A tryptophan sits in a strand of bacterial deoxyuridine 5'-triphosphate nucleotidohydrolase, the enzyme that breaks down dUTP, flanked by an arginine and a glutamine. This patch is the target of a 70-residue minibinder, which meets it mainly with its own strands. Every structure and outcome here is computed, so statements about binding are predictions, not measurements.

The target: MELKVQLLSDSGTLPTRSHEGDAGLDLYAAEPAHIGPGERWQVATGIAVEIPAGHAGLVLPRSGLAQRHGISLVNAPGLIDAGYRGEVKVLLLNNDPAEIFRIKPGDRIAQLLVTPFVSVEPQQAETLSETGRGDSGFGSTGR

The starting binder: MRVRITEYPDVVFIKAITDDGDRLQVRAFEHDGRTVVGTQGDRDTEENRRILAALAPLARARFEEMMARR

Each step mutates the working design, the best so far, and is compared with it.

The first step changes the binder's glutamine 25 to arginine, and predicted affinity is higher. Both residues hydrogen-bond to the backbone of target Arg40 and touch Trp41, the tryptophan, but arginine also lies against Arg40. That added contact seems to outweigh the nearby like charge. Arg25 is carried forward.

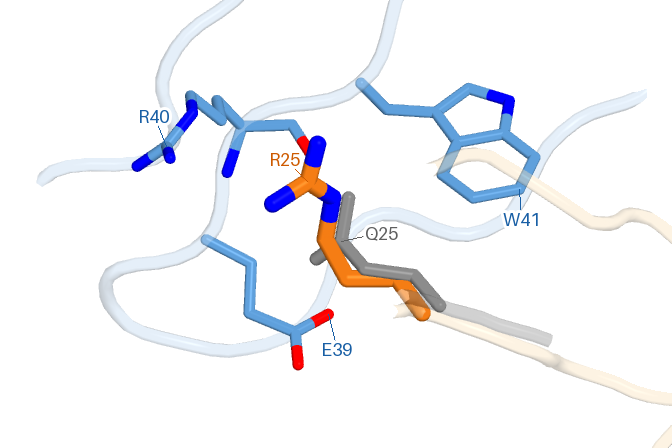
Glutamine 25 to arginine, with the old side chain gray, the new one orange, and target Glu39, Arg40 and Trp41 blue. Dashes in these pictures mark polar contacts in a single prediction; the description keeps to bonds found in a majority of the models.

Next, on the neighboring strand, binder glutamine 40 to histidine underperforms badly in silico. Glutamine rests against target Trp41 and Gln42 and hydrogen-bonds to the latter's backbone. With histidine there is no reliable pose, perhaps because a rigid ring cannot reproduce that fit.

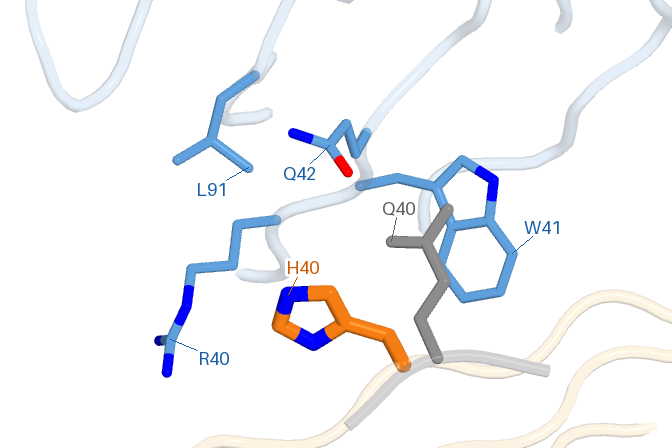
Glutamine 40 to histidine, near target Arg40, Trp41, Gln42 and Leu91.

With glutamine 40 to arginine, predicted affinity is far lower. Arginine keeps the Trp41 contact and the backbone hydrogen bond, and adds a salt bridge to target Glu31. But it no longer nestles against Gln42, and binder Arg27 loses its hydrogen bond to the backbone of target His34. The longer side chain may shift the whole interface.

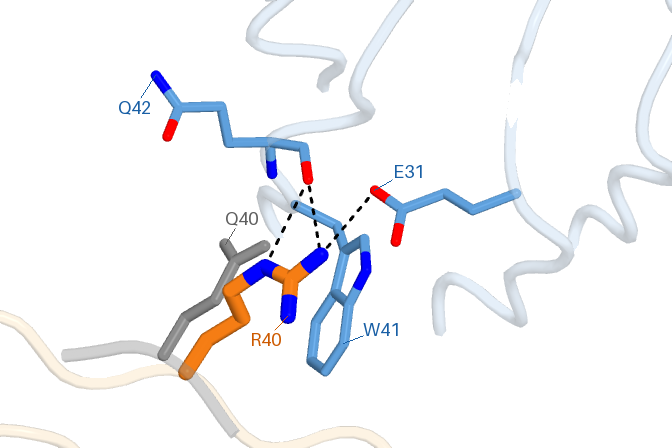
Glutamine 40 to arginine, with target Glu31, Trp41 and Gln42.

Glutamine 40 to serine underperforms by a wide margin in silico. No dependable pose emerges. Serine is polar, but probably too short to make glutamine's contacts.

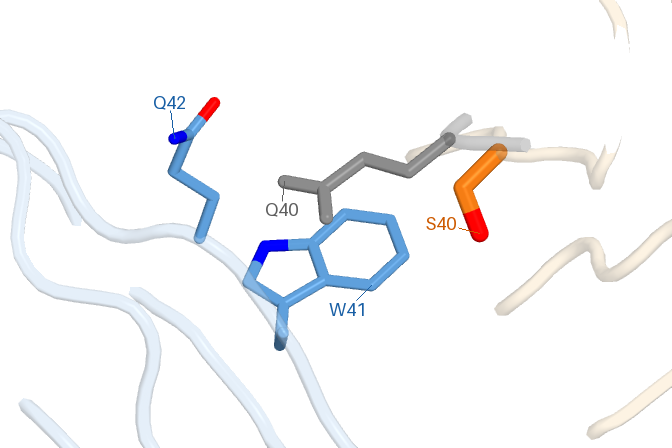
Glutamine 40 to serine, beside target Trp41 and Gln42.

The next step pairs aspartate 10 to glycine with glycine 38 to alanine, and predicted affinity holds about level. The binder's loop gives up its salt bridge to target Arg102, but the backbone of binder Pro9 now hydrogen-bonds to that arginine. Ala38 also meets target Trp41, which glycine only grazes. Losses and gains may cancel, and neither mutation is kept.

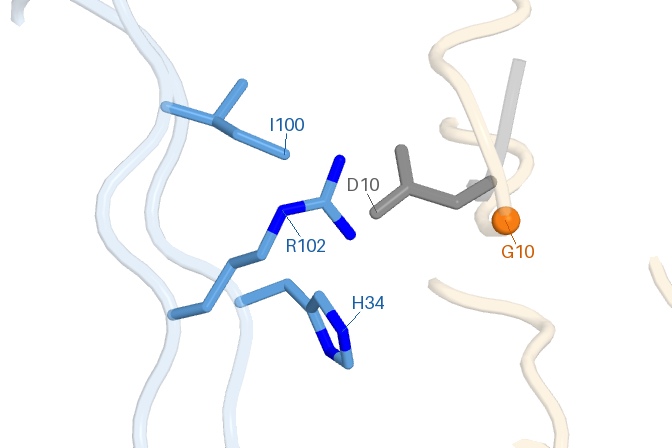
Aspartate 10 to glycine, near target His34, Ile100 and Arg102.

Glutamine 40 to valine leaves predicted affinity much lower, with no convincing pose. Valine is short, branched and unable to hydrogen-bond through its side chain. Together, the variants suggest that this spot needs both glutamine's length and its amide.

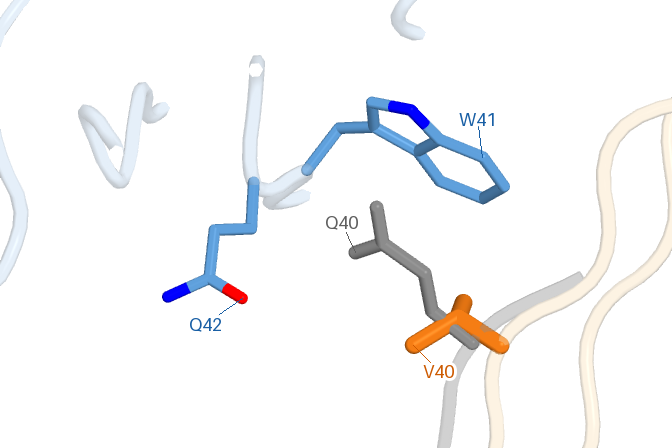
Glutamine 40 to valine, beside target Trp41 and Gln42.

Arginine 25 to phenylalanine, with threonine 35 to valine, underperforms heavily in silico. Phe25 leans on target Glu39, abandoning Arg40 and Trp41, and binder Lys15 loses its salt bridge to Glu39. Position 35 has no lasting target contact either way, so the ring is the likelier cause, though it is not tested alone.

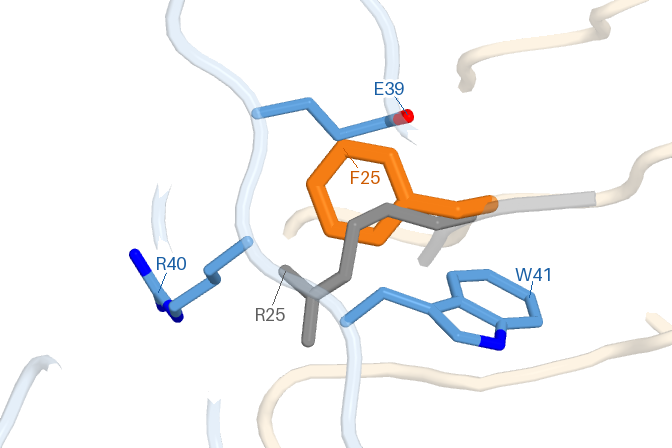
Arginine 25 to phenylalanine, with target Glu39, Arg40 and Trp41.

Histidine 31 to tyrosine and threonine 39 to leucine together give higher predicted affinity. Tyrosine, like histidine, sits against target Pro32 and Pro105, and its larger ring may cover them better. Binder position 39 only brushes Trp41 before and after, while the salt bridge from binder Lys15 disappears. The contacts do not settle which mutation helps, and both join the working design.

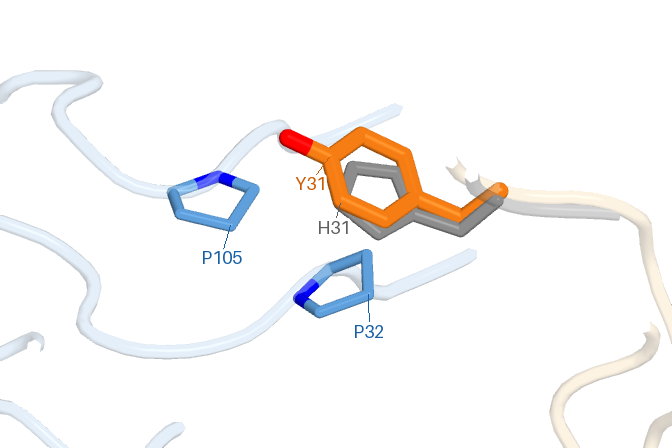
Histidine 31 to tyrosine, against target Pro32 and Pro105.

Predicted affinity is far lower for arginine 27 to glutamate with phenylalanine 29 to serine. Glu27 still hydrogen-bonds to target His34 and touches Trp41, but puts an acid where arginine has been pairing with target Glu39, which binder Lys15 takes up again. Ser29 scarcely reaches His34, whereas phenylalanine covers target Pro32, Ala33 and His34. Charge repulsion, lost packing or both could be responsible.

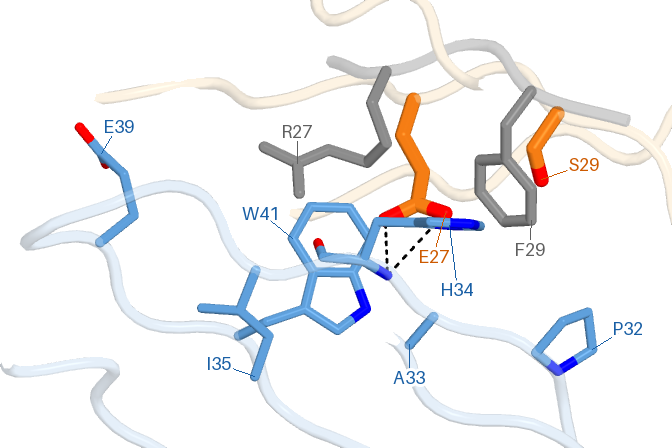
Arginine 27 to glutamate and phenylalanine 29 to serine, with target Pro32, His34, Glu39 and Trp41.

Aspartate 10 to alanine strongly underperforms in silico, yielding no trustworthy pose. Losing the salt bridge to target Arg102 cannot be the whole story, since the glycine variant loses it too. Glycine may let the loop turn its backbone toward Arg102 in a way alanine cannot, although that variant also differs elsewhere.

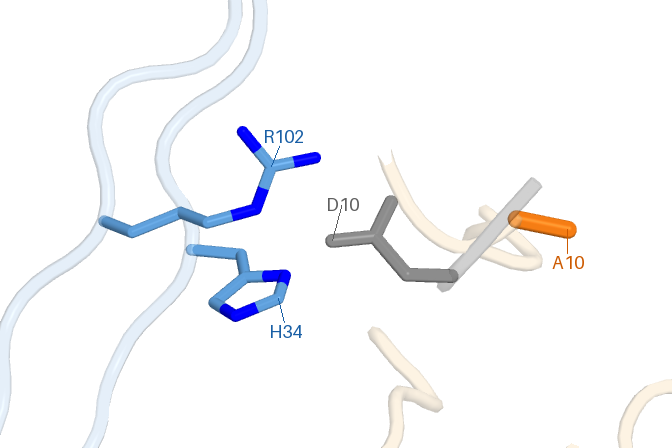
Aspartate 10 to alanine, near target His34 and Arg102.

Phenylalanine 13 to tryptophan, combined with tyrosine 31 to tryptophan, sends predicted affinity much lower. Phe13 fits against target His34, Gly36 and Ile100, and Tyr31 against the prolines, but the enlarged pair gives no credible pose. Crowding is plausible, though this step cannot say where.

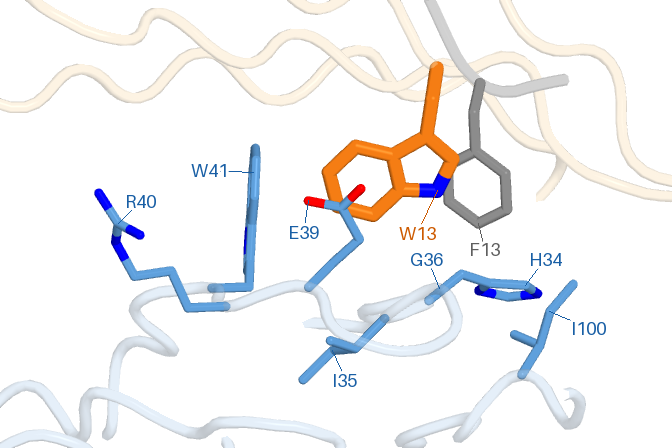
Phenylalanine 13 to tryptophan, among target His34, Gly36, Trp41 and Ile100.

Arginine 27 to aspartate underperforms severely in silico. Aspartate still touches target Trp41, but loses the hydrogen bond to His34's backbone and the salt bridge to Glu39, which passes to binder Lys15. It is probably too short, and like glutamate it brings negative charge toward Glu39.

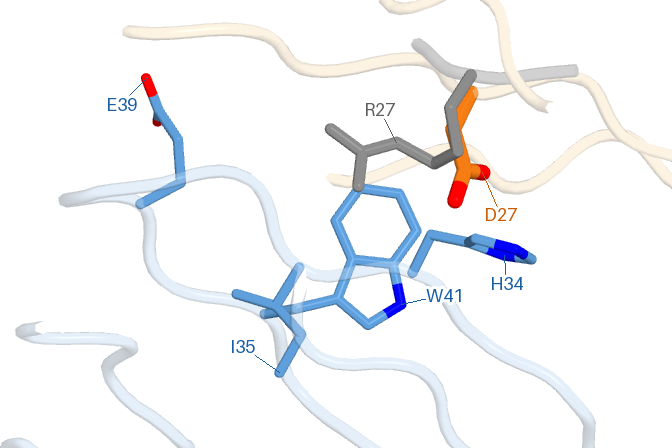
Arginine 27 to aspartate, with target His34, Glu39 and Trp41.

Tyrosine 31 to phenylalanine leaves predicted affinity essentially unchanged. Either ring lies against target Pro32 and Pro105, suggesting that the hydroxyl matters little. Binder Arg25 regains its hydrogen bond to the backbone of target Arg40, to no evident benefit. Tyr31 stays.

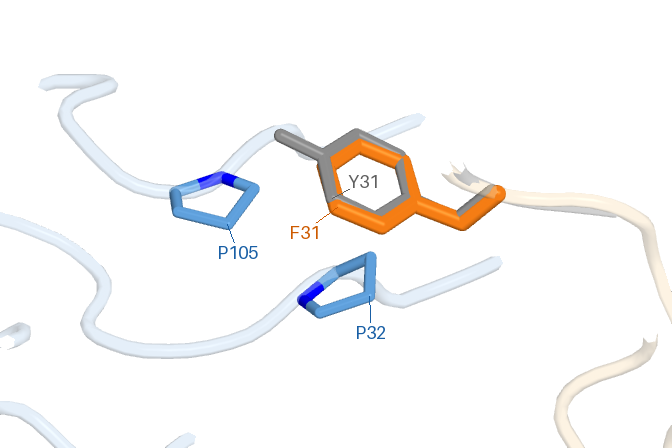
Tyrosine 31 to phenylalanine, against target Pro32 and Pro105.

Arginine 27 to glutamine, with arginine 70 to glutamine, outperforms the working design in silico. Gln27 keeps the hydrogen bond to target His34's backbone and the Trp41 contact, and also settles against His34. It gives up target Glu39, which pairs with binder Lys15 instead. A neutral amide may thus preserve the bond without competing with the lysine or repelling Glu39. Position 70 has no steady contact, but its share is not isolated. Both mutations are kept.

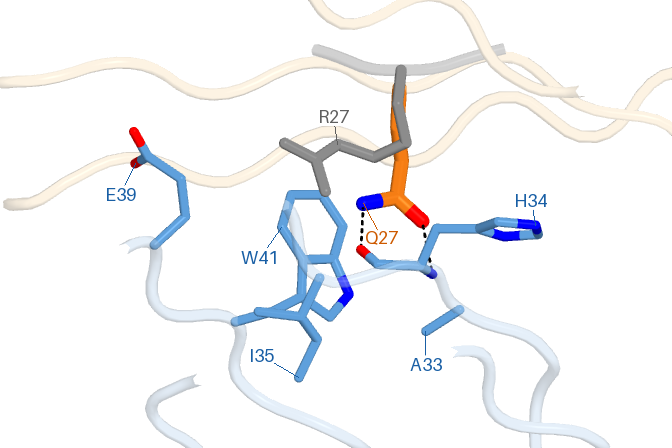
Arginine 27 to glutamine, with target Ala33, His34, Glu39 and Trp41.

With tyrosine 8 to phenylalanine, predicted affinity barely moves. The ring stays on target Ile100 and also touches Pro37, so here too the hydroxyl looks dispensable. Tyr8 remains.

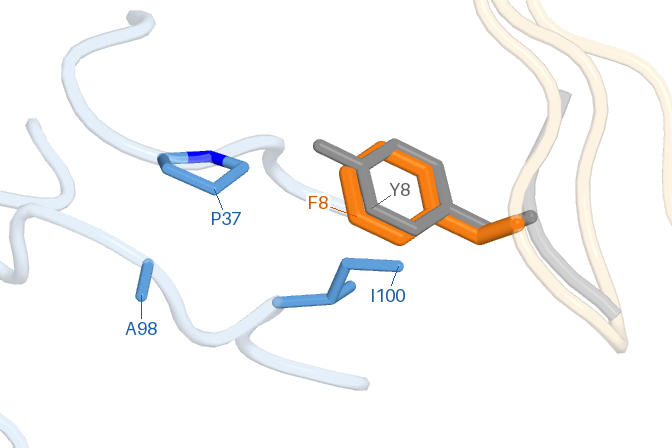
Tyrosine 8 to phenylalanine, near target Pro37, Ala98 and Ile100.

Lysine 15 to proline plus aspartate 42 to glutamate underperforms in silico. The binder loses Lys15's salt bridge to target Glu39 and Asp42's to target Arg40, and neither replacement holds a contact. Proline may also distort its strand, while glutamate has the same charge as aspartate but a different reach. Their effects cannot be separated.

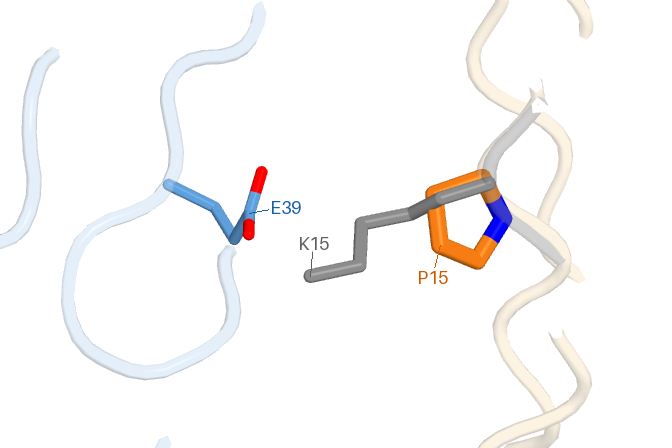
Lysine 15 to proline, beside target Glu39.

Predicted affinity is lower with phenylalanine 29 to asparagine and tyrosine 31 to tryptophan. Asn29 touches target His34 but lets go of Pro32 and Ala33, while Trp31 still meets both prolines. That points tentatively to the missing ring at 29. Because Trp31 allows a pose here, Trp13 also becomes the likelier problem in the earlier pair.

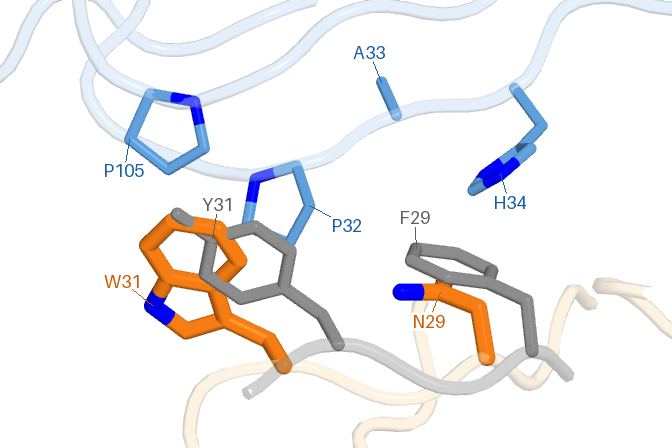
Tyrosine 31 to tryptophan and phenylalanine 29 to asparagine, with target Pro32, Ala33, His34 and Pro105.

The best design overall carries glutamine 25 to arginine, arginine 27 to glutamine, histidine 31 to tyrosine, threonine 39 to leucine and arginine 70 to glutamine. It far outperforms the starting binder in silico, and its modelled interface is confident.

Its sequence: MRVRITEYPDVVFIKAITDDGDRLRVQAFEYDGRTVVGLQGDRDTEENRRILAALAPLARARFEEMMARQ

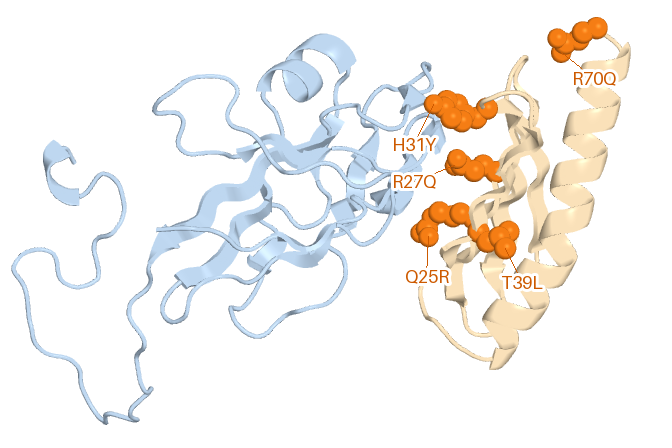
The final complex, with the target pale blue, the binder pale orange and side chains that differ from the start as orange spheres.

For this target, the predictions favor long polar side chains around Trp41 that can also reach exposed backbone. On the binder, that means glutamine at 40, where every replacement tried fares far worse, arginine at 25, and glutamine at 27. They also favor aromatic rings over the target's His34, Ile100 and prolines: phenylalanine at binder positions 13 and 29, and tyrosine or phenylalanine at 8 and 31. Binder Asp10, Lys15 and Asp42 complement the target's Arg102, Glu39 and Arg40, though an extra salt bridge is no guarantee of a predicted gain.

The predictions argue against aspartate at binder position 27 and alanine at 10. Less certainly, since these come only in pairs, they disfavor glutamate at 27, phenylalanine at 25, small polar residues at 29, tryptophan at 13, proline at 15 and glutamate at 42.